Editing a nanobody against topoisomerase II

A glutamate on a helix is the most distinctive residue of this site, a negative charge beside a patch of valine, leucine and isoleucine side chains. The target is topoisomerase II from Alteromonadaceae, possibly just one domain of it, and the binder is a nanobody.

Target sequence: MLTYYFSVSLTYEECRVLYLPKNNAVVVIEERGKRIQIPAKNLRPFVSQTGLRGRFRLQVSEDKKLLSLDRVS

Starting nanobody: QVQLVESGGGLVQAGGSLRLSCAVSGRTLDNGRVGWFRQAPGKEREFVATILWAVGSTLYADSVKGRFTISRDTAKNMVFLQMNSLKIEDTALYYCAVELALSLNWRDLPKNYSYWGQGTQVTVSS

Co-folded model of the target and the binder:
Amino acid sequence: MLTYYFSVSLTYEECRVLYLPKNNAVVVIEERGKRIQIPAKNLRPFVSQTGLRGRFRLQVSEDKKLLSLDRVS
Amino acid sequence: QVQLVESGGGLVQAGGSLRLSCAVSGRTLDNGRVGWFRQAPGKEREFVATILWAVGSTLYADSVKGRFTISRDTAKNMVFLQMNSLKIEDTALYYCAVELALSLNWRDLPKNYSYWGQGTQVTVSS
Repeated sequence: MLTYYFSVSLTYEECRVLYLPKNNAVVVIEERGKRIQIPAKNLRPFVSQTGLRGRFRLQVSEDKKLLSLDRVS
Repeated sequence: QVQLVESGGGLVQAGGSLRLSCAVSGRTLDNGRVGWFRQAPGKEREFVATILWAVGSTLYADSVKGRFTISRDTAKNMVFLQMNSLKIEDTALYYCAVELALSLNWRDLPKNYSYWGQGTQVTVSS
């Protein structure tokens, strides 16, 4: 199990990129500098009236399957 | 794959204006991001502005806020940088750059942009 932390701060308008028909995945830069591709659908539950904001914990399996994504602050 | 051609650079007096253009060809931008960066002699490449292609949302370096405006024409796959109230400090080689694998954070880092143009020179004289 691999654990990564990343922070994002998107306005509500910018969150539209998570719902575009062709874009199934987005990239985040985790705190050690690694680029991680995350399915857009996994970020949608965290969208609010103020956008998408917070520090997140991402846990993946050894074969790179997403196990969990949680907002930690 | 992706080709970027900047144009519109030149010599201009301080306080003047220039409009830079960047034509993007080879692939559609879809959910990408297009940015402008600049590099003066003896300095590191610095972020100027970026636009999120699908939404039109923008981000500017503090040094250019209120003076520069980034925009795009989605039908022509073009990005523009309107530079007003130019200062001698704005003298640099200006680069257009594209990020196709859209990152949600650290949008001002050159390493997140996969394709770069050759640059267009902007020289501001007193």

Residues are numbered sequentially along each chain, not by an antibody scheme. Every structure here is computed, and every gain, loss or unchanged result is an estimate rather than a measurement.

In the starting model, the binder's CDR3 lies along a target strand, with L102 and L104 hydrogen bonding backbone to backbone with target V27. The glutamate, target E14, meets binder S57 and R107. Each round edits the best design so far, called the parent.

Round 1 makes N105D in CDR3, which is predicted to be damaging. The parent's asparagine hydrogen bonds to the backbone of target S7 and I29 and rests against V8 and I29. Aspartate has a similar shape, but its charged side chain cannot donate a hydrogen bond, which may be why the variant has no reliable placement.

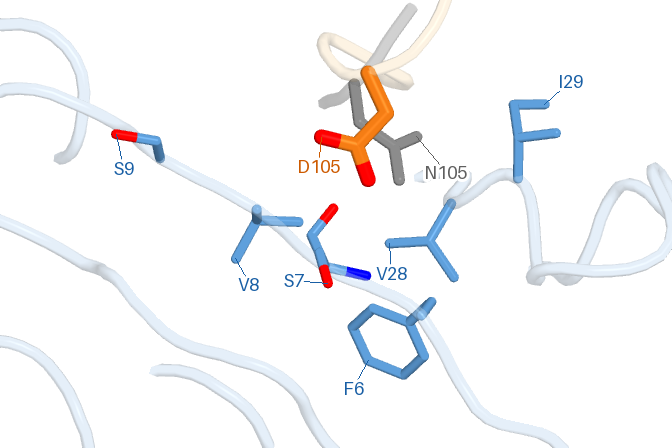
Binder edit N105D is overlaid on the parent's pose, with the old side chain gray, the new one orange and target residues, including S7, V8 and I29, blue. Here and below, any dashes link polar atoms that lie close in one sampled model; the text follows the consensus of the predictions, so the two can differ.

With N112Y, further along CDR3, predicted binding is weaker. The tyrosine reaches target I29, but the asparagine's hydrogen bond to target R35 goes, as does the contact between binder S103 and target V27. The new nonpolar contact apparently does not repay those losses.

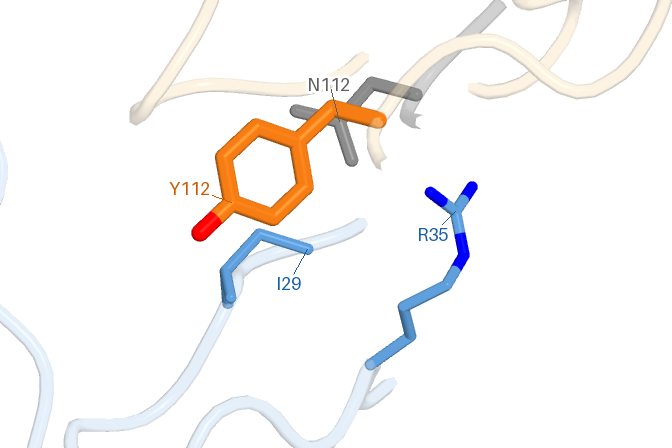
Binder edit N112Y is shown with target I29 and R35.

Round 3 tries N105L, and it is expected to hurt badly. Leucine might seem a match for target V8 and I29, but its side chain offers nothing to the backbone groups that asparagine bonds with. The model cannot place this variant with confidence, so that explanation is an inference.

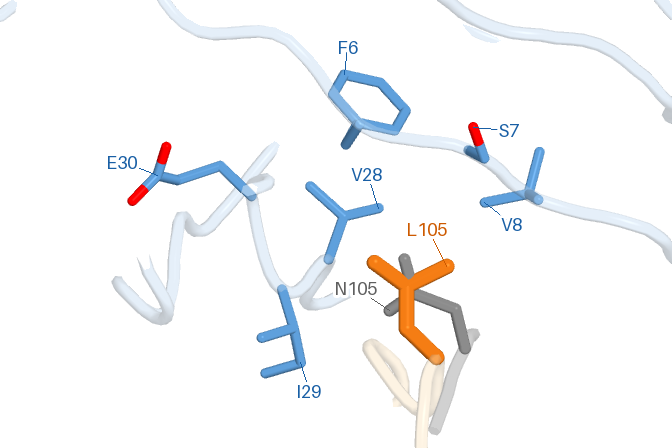
Binder edit N105L is overlaid on the parent's pose near target S7, V8 and I29.

S103K makes the nanobody less likely to bind, by the model. The small CDR3 serine sits against target V27, between the residues that pair with that strand. No dependable complex emerges for lysine, which could be too long here or repelled by nearby target R35.

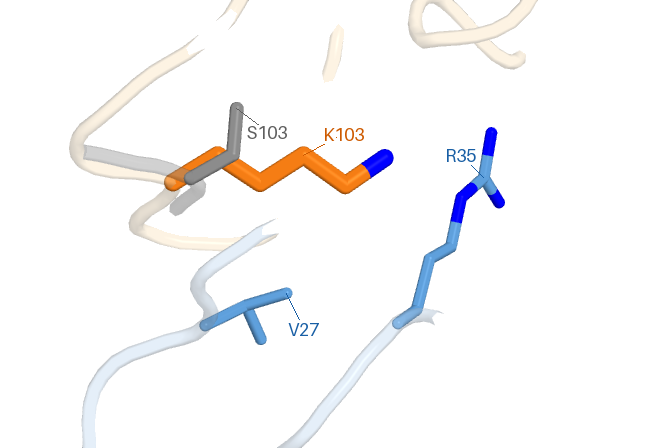
Binder edit S103K appears beside target V27 and R35.

Round 5 combines N31S in CDR1 with N105Y, and predicted binding weakens. In the parent, N31 touches N23 in a target loop. A tyrosine ring at 105 probably cannot reproduce the amide's bonds to the target backbone, but the new arrangement is uncertain and either edit could contribute.

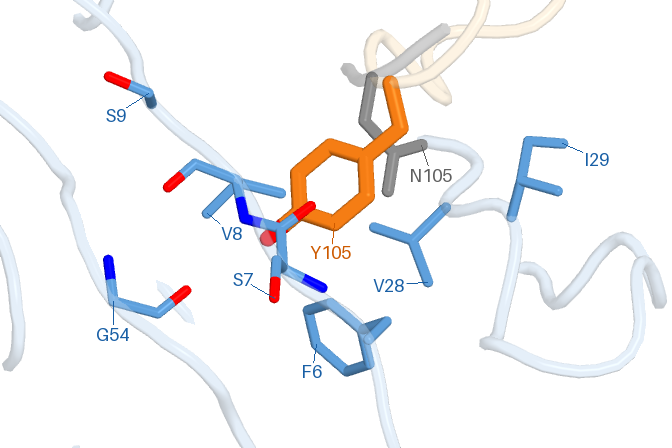
Binder edit N105Y is laid onto the parent's pose among target S7, V8, I29 and G54.

On its own, N105W is predicted to be severely damaging. It puts the largest side chain where a compact amide links target S7 and I29, and the model finds no convincing fit. Crowding and lost hydrogen bonds are both plausible causes.

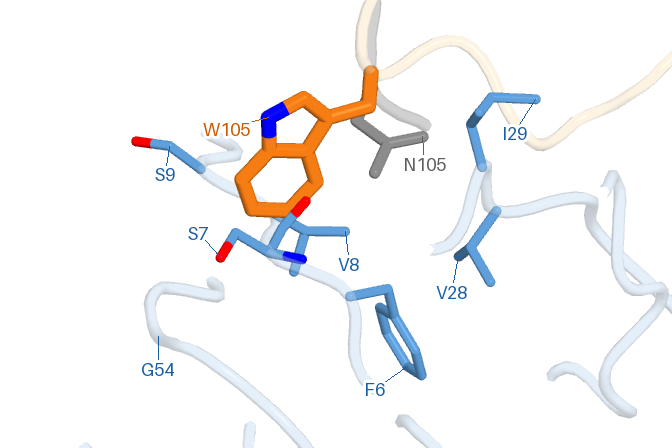
Binder edit N105W is laid onto the parent's pose among target S7, V8, I29 and G54.

Round 7 pairs L102S with N105S, leaving a design far less likely to bind, by the model. Serine at 102 lacks the nonpolar bulk that meets target V17, and serine at 105 may be too short to span S7 and I29. The complex is poorly defined, and the two effects cannot be separated.

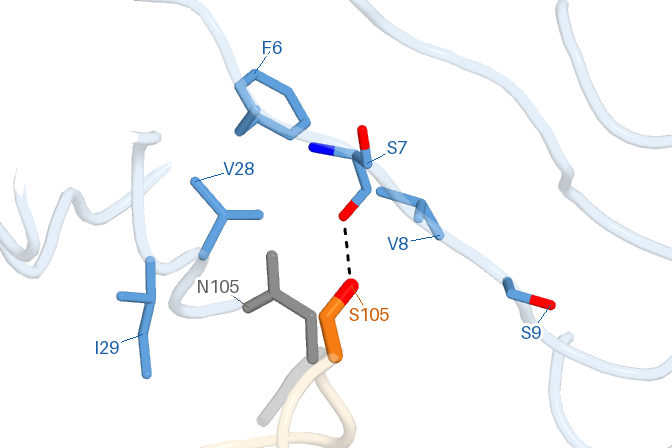
Binder edit N105S is shown with target S7, V8 and I29.

Together, S57M in CDR2 and L102F in CDR3 are expected to hurt. Methionine gives up the hydroxyl with which S57 can hydrogen bond to target E14, while phenylalanine brings a rigid ring to the leucine's spot beside target V17. Either might disturb the fit against the helix, though there is no trustworthy geometry to check.

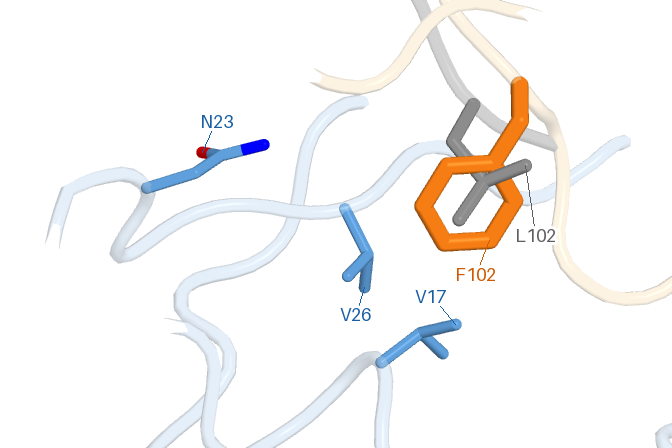
Binder edit L102F appears with target V17, N23 and V26.

Round 9 introduces V55H and L104W, and predicted binding is much weaker. The parent's V55, in CDR2, leans on target E13 and R16, while L104 nestles among target L10, V26 and V28. Tryptophan may overfill that hydrophobic patch, but the histidine could also matter, and the variant's position is unresolved.

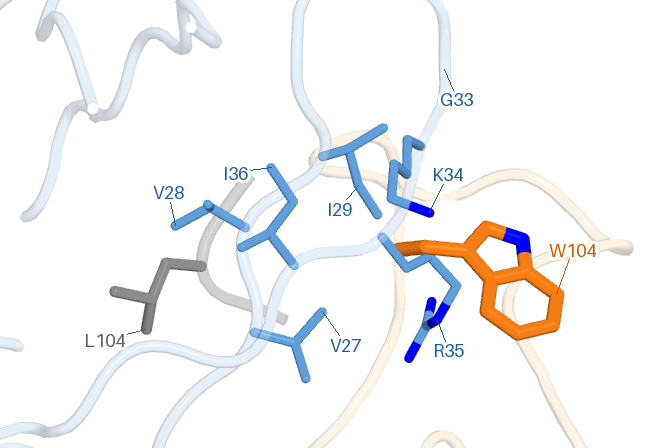
Binder edit L104W is overlaid on the parent's pose with target V27, V28, I29 and R35.

The CDR3 pair S103R and R107S is predicted to be damaging. It removes the arginine that forms a salt bridge with target E14 and adds one by target V27, near the positive R35. That looks like a poor redistribution of charge, although the model gives no firm placement to confirm it.

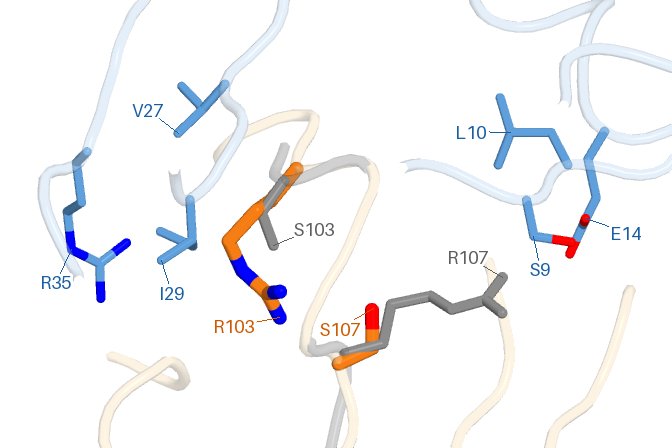
Binder edits S103R and R107S are shown with target E14, V27, I29 and R35.

Round 11 makes A101W in CDR3, which is expected to hurt. The alanine's backbone hydrogen bonds to target R35, whereas the tryptophan lies against target Q37 and that bond is gone. Accommodating the ring may shift the main chain, showing how a side-chain edit can cost a backbone interaction.

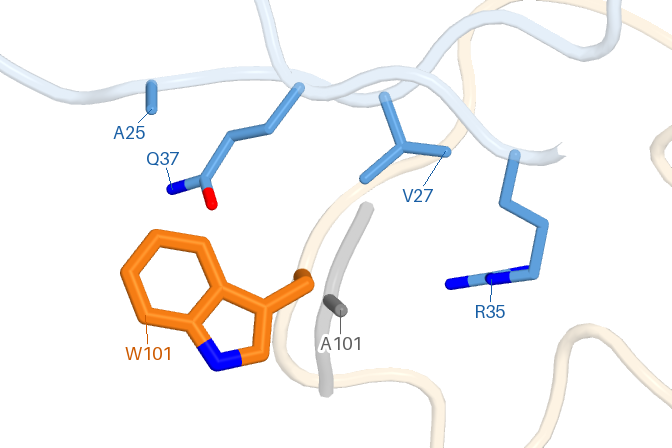
Binder edit A101W appears with target A25, V27, R35 and Q37.

After L104F, predicted binding is weaker. Phenylalanine keeps target L10 and V26 and reaches V8, V17 and L18, while binder A101 gains a contact with target V27. However, position 104 loses its contact with V28 and its backbone hydrogen bond to V27. The ring seems to win its wider reach at the expense of strand pairing.

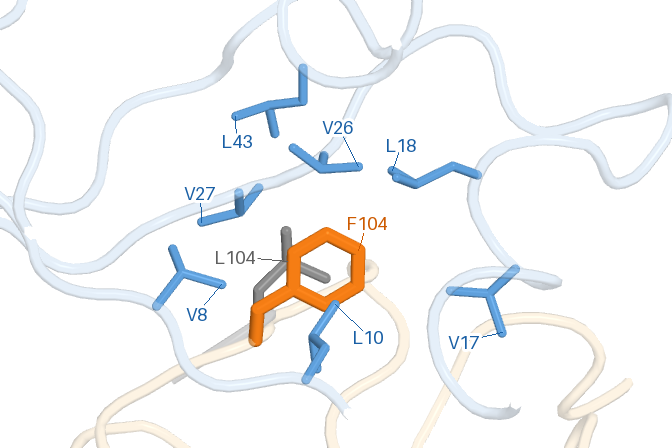
Binder edit L104F is shown among target V8, L10, V17, L18, V26 and V27.

Round 13 joins N31D to N105F, and the model rates the result far less likely to bind. Aspartate adds a charge where N31 meets target N23, and phenylalanine removes the amide facing target S7 and I29. No clear binding mode results. The loss fits the other replacements of N105, though N31D may share in it.

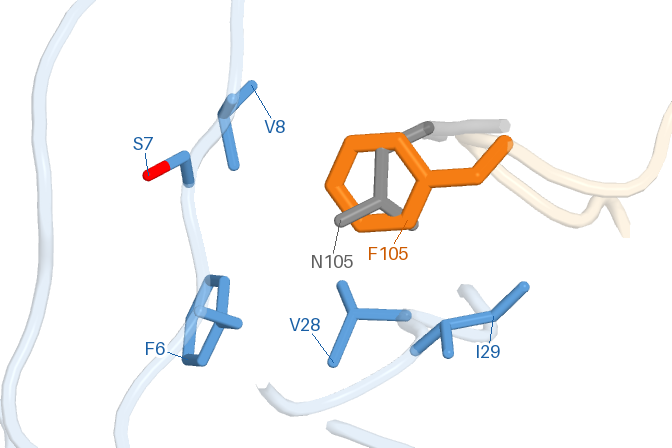
Binder edit N105F appears beside target S7, V8 and I29.

V55Q with N112Q is predicted to be damaging. One glutamine replaces a compact nonpolar group against target E13 and R16, and the other lengthens the amide that bonds to target R35. Hydrogen bonds are sensitive to reach, so even that conservative edit might matter, but the variant is too uncertainly placed to tell.

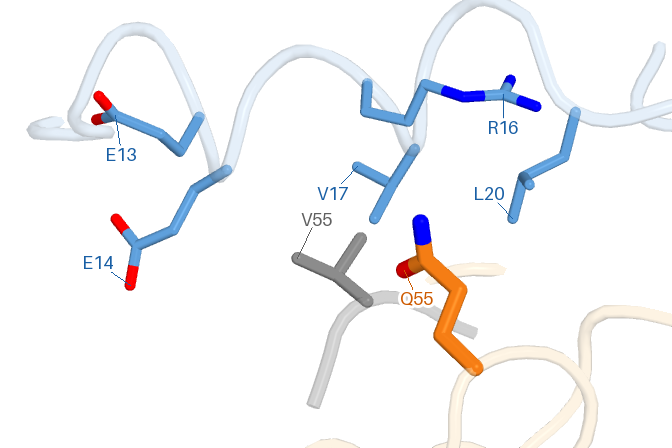
Binder edit V55Q is shown with target E13, E14, R16 and V17.

Round 15 makes S103T, which is predicted to be advantageous. Threonine keeps the serine's contact with target V27 and adds one with I29. Its extra methyl group plausibly fills space between these nonpolar side chains, and its branched shape suits an extended strand without the length or charge of lysine or arginine. This design becomes the parent.

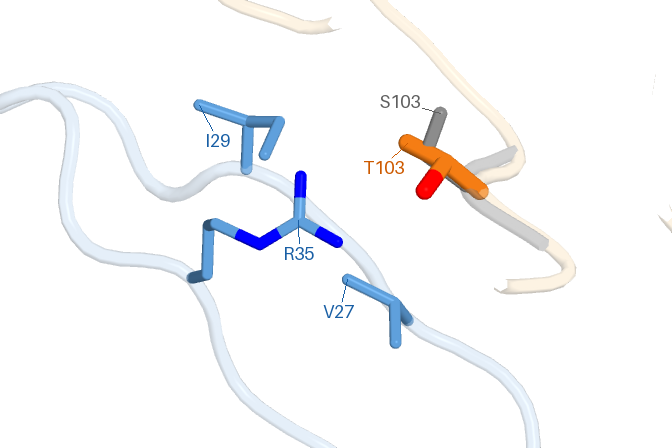
Binder edit S103T appears with target V27, I29 and R35.

Adding V55W and L102W makes predicted binding much weaker. In the current parent, V55 touches target E14 and R16, and L102 sits against V17 and V26 while bonding to the V27 backbone. Two indole rings may be more than this surface can accommodate, and the model settles on no credible complex. Neither edit is kept.

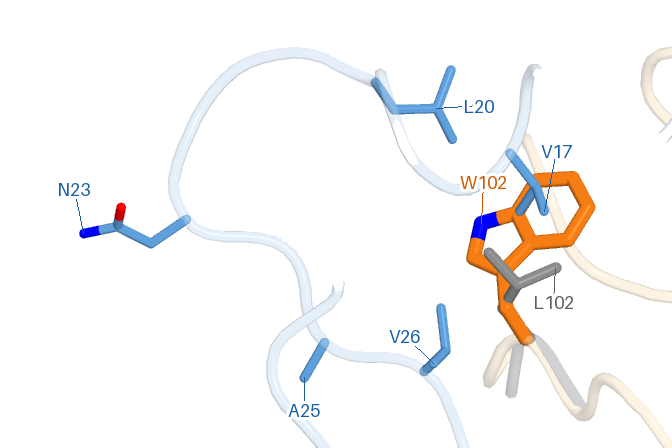
Binder edit L102W is shown among target V17, L20, N23, A25 and V26.

Round 17 brings E99D and W106G, both in CDR3, and the pair is expected to help. E99 in the parent forms a salt bridge with target R35 and W106 rests on target I29, yet neither replacement keeps a persistent target contact. Elsewhere, the backbone of binder A54 gains a hydrogen bond to target R16, and L104 reaches target V8. Smaller residues may let the loops seat differently, but the local contacts do not explain the gain and neither edit can be credited alone. Both join S103T in the parent.

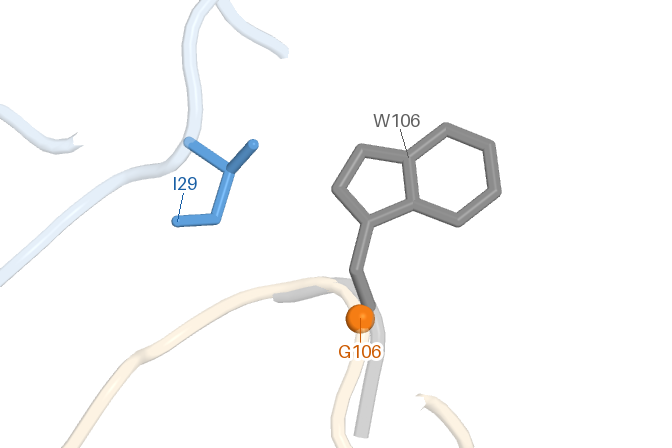
Binder edit W106G appears beside target I29.

S114D is predicted to be tolerated, with essentially no change. Neither serine nor aspartate at this late CDR3 position holds a lasting contact with the target, so the added charge presumably has little to act on. The parent keeps S114.

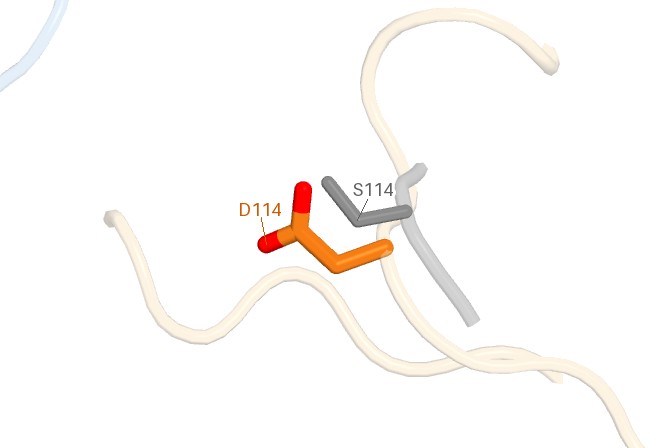
Binder edit S114D is shown with no target residue near enough to draw.

With L109N, also in CDR3, predicted binding stays about the same. Neither side chain engages the target consistently. Binder L104 loses its contact with target V8, which suggests that this contact alone is not decisive. The edit is not carried forward.

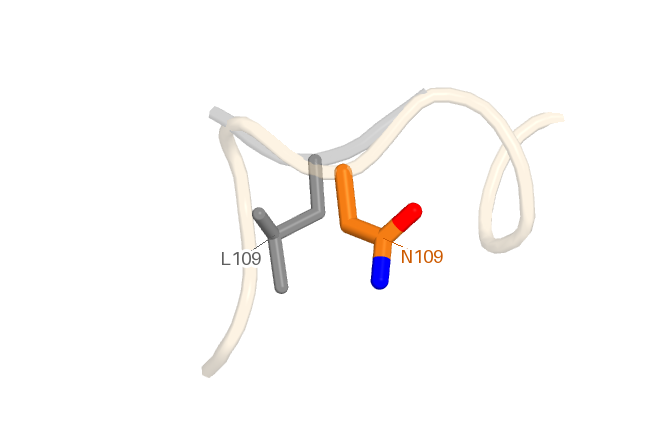
Binder edit L109N is shown with no target residue near enough to draw.

The best design overall is the one from round 17, carrying E99D, S103T and W106G. By the model it is far more likely to bind than the starting nanobody, although confidence in its predicted interface is only moderate.

Final nanobody: QVQLVESGGGLVQAGGSLRLSCAVSGRTLDNGRVGWFRQAPGKEREFVATILWAVGSTLYADSVKGRFTISRDTAKNMVFLQMNSLKIEDTALYYCAVDLALTLNGRDLPKNYSYWGQGTQVTVSS

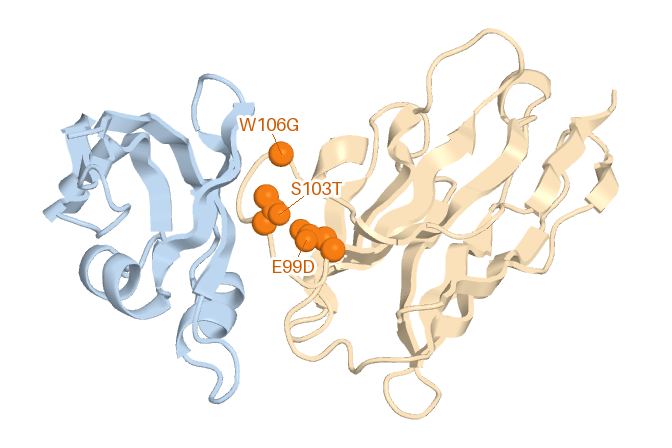
The whole final complex has the target in pale blue, the binder in pale orange and the side chains that differ from the start as orange spheres.

For this target, the predictions favor a CDR3 that pairs with the strand around target V27 and presents modestly sized side chains. Binder positions 102 to 105 form the core: leucine at 102 against target V17, threonine at 103 across V27 and I29, leucine at 104 among V8, L10, V26 and V28, and asparagine at 105 bonding to the backbone of S7 and I29. Every design that replaces that asparagine has weaker predicted binding.

Around the core, the favored design gives target E14 a hydroxyl and a positive charge through binder S57 and R107, and gives target R35 a short amide through N112. Binder L52 and V55 lay aliphatic groups on the helix, while D30 and N31 meet target K22 and N23. Apart from N112, these outer positions are never edited alone, so their preferences are less certain.

The predictions argue against aromatic rings at binder 101, 104, 105 and 112, against long positive side chains at 103 and, on the evidence of paired edits only, against extra bulk at 55 and 102. They favor the smaller aspartate and glycine at 99 and 106 as a pair, and they favor added nonpolar contact where it leaves the backbone hydrogen bonds intact.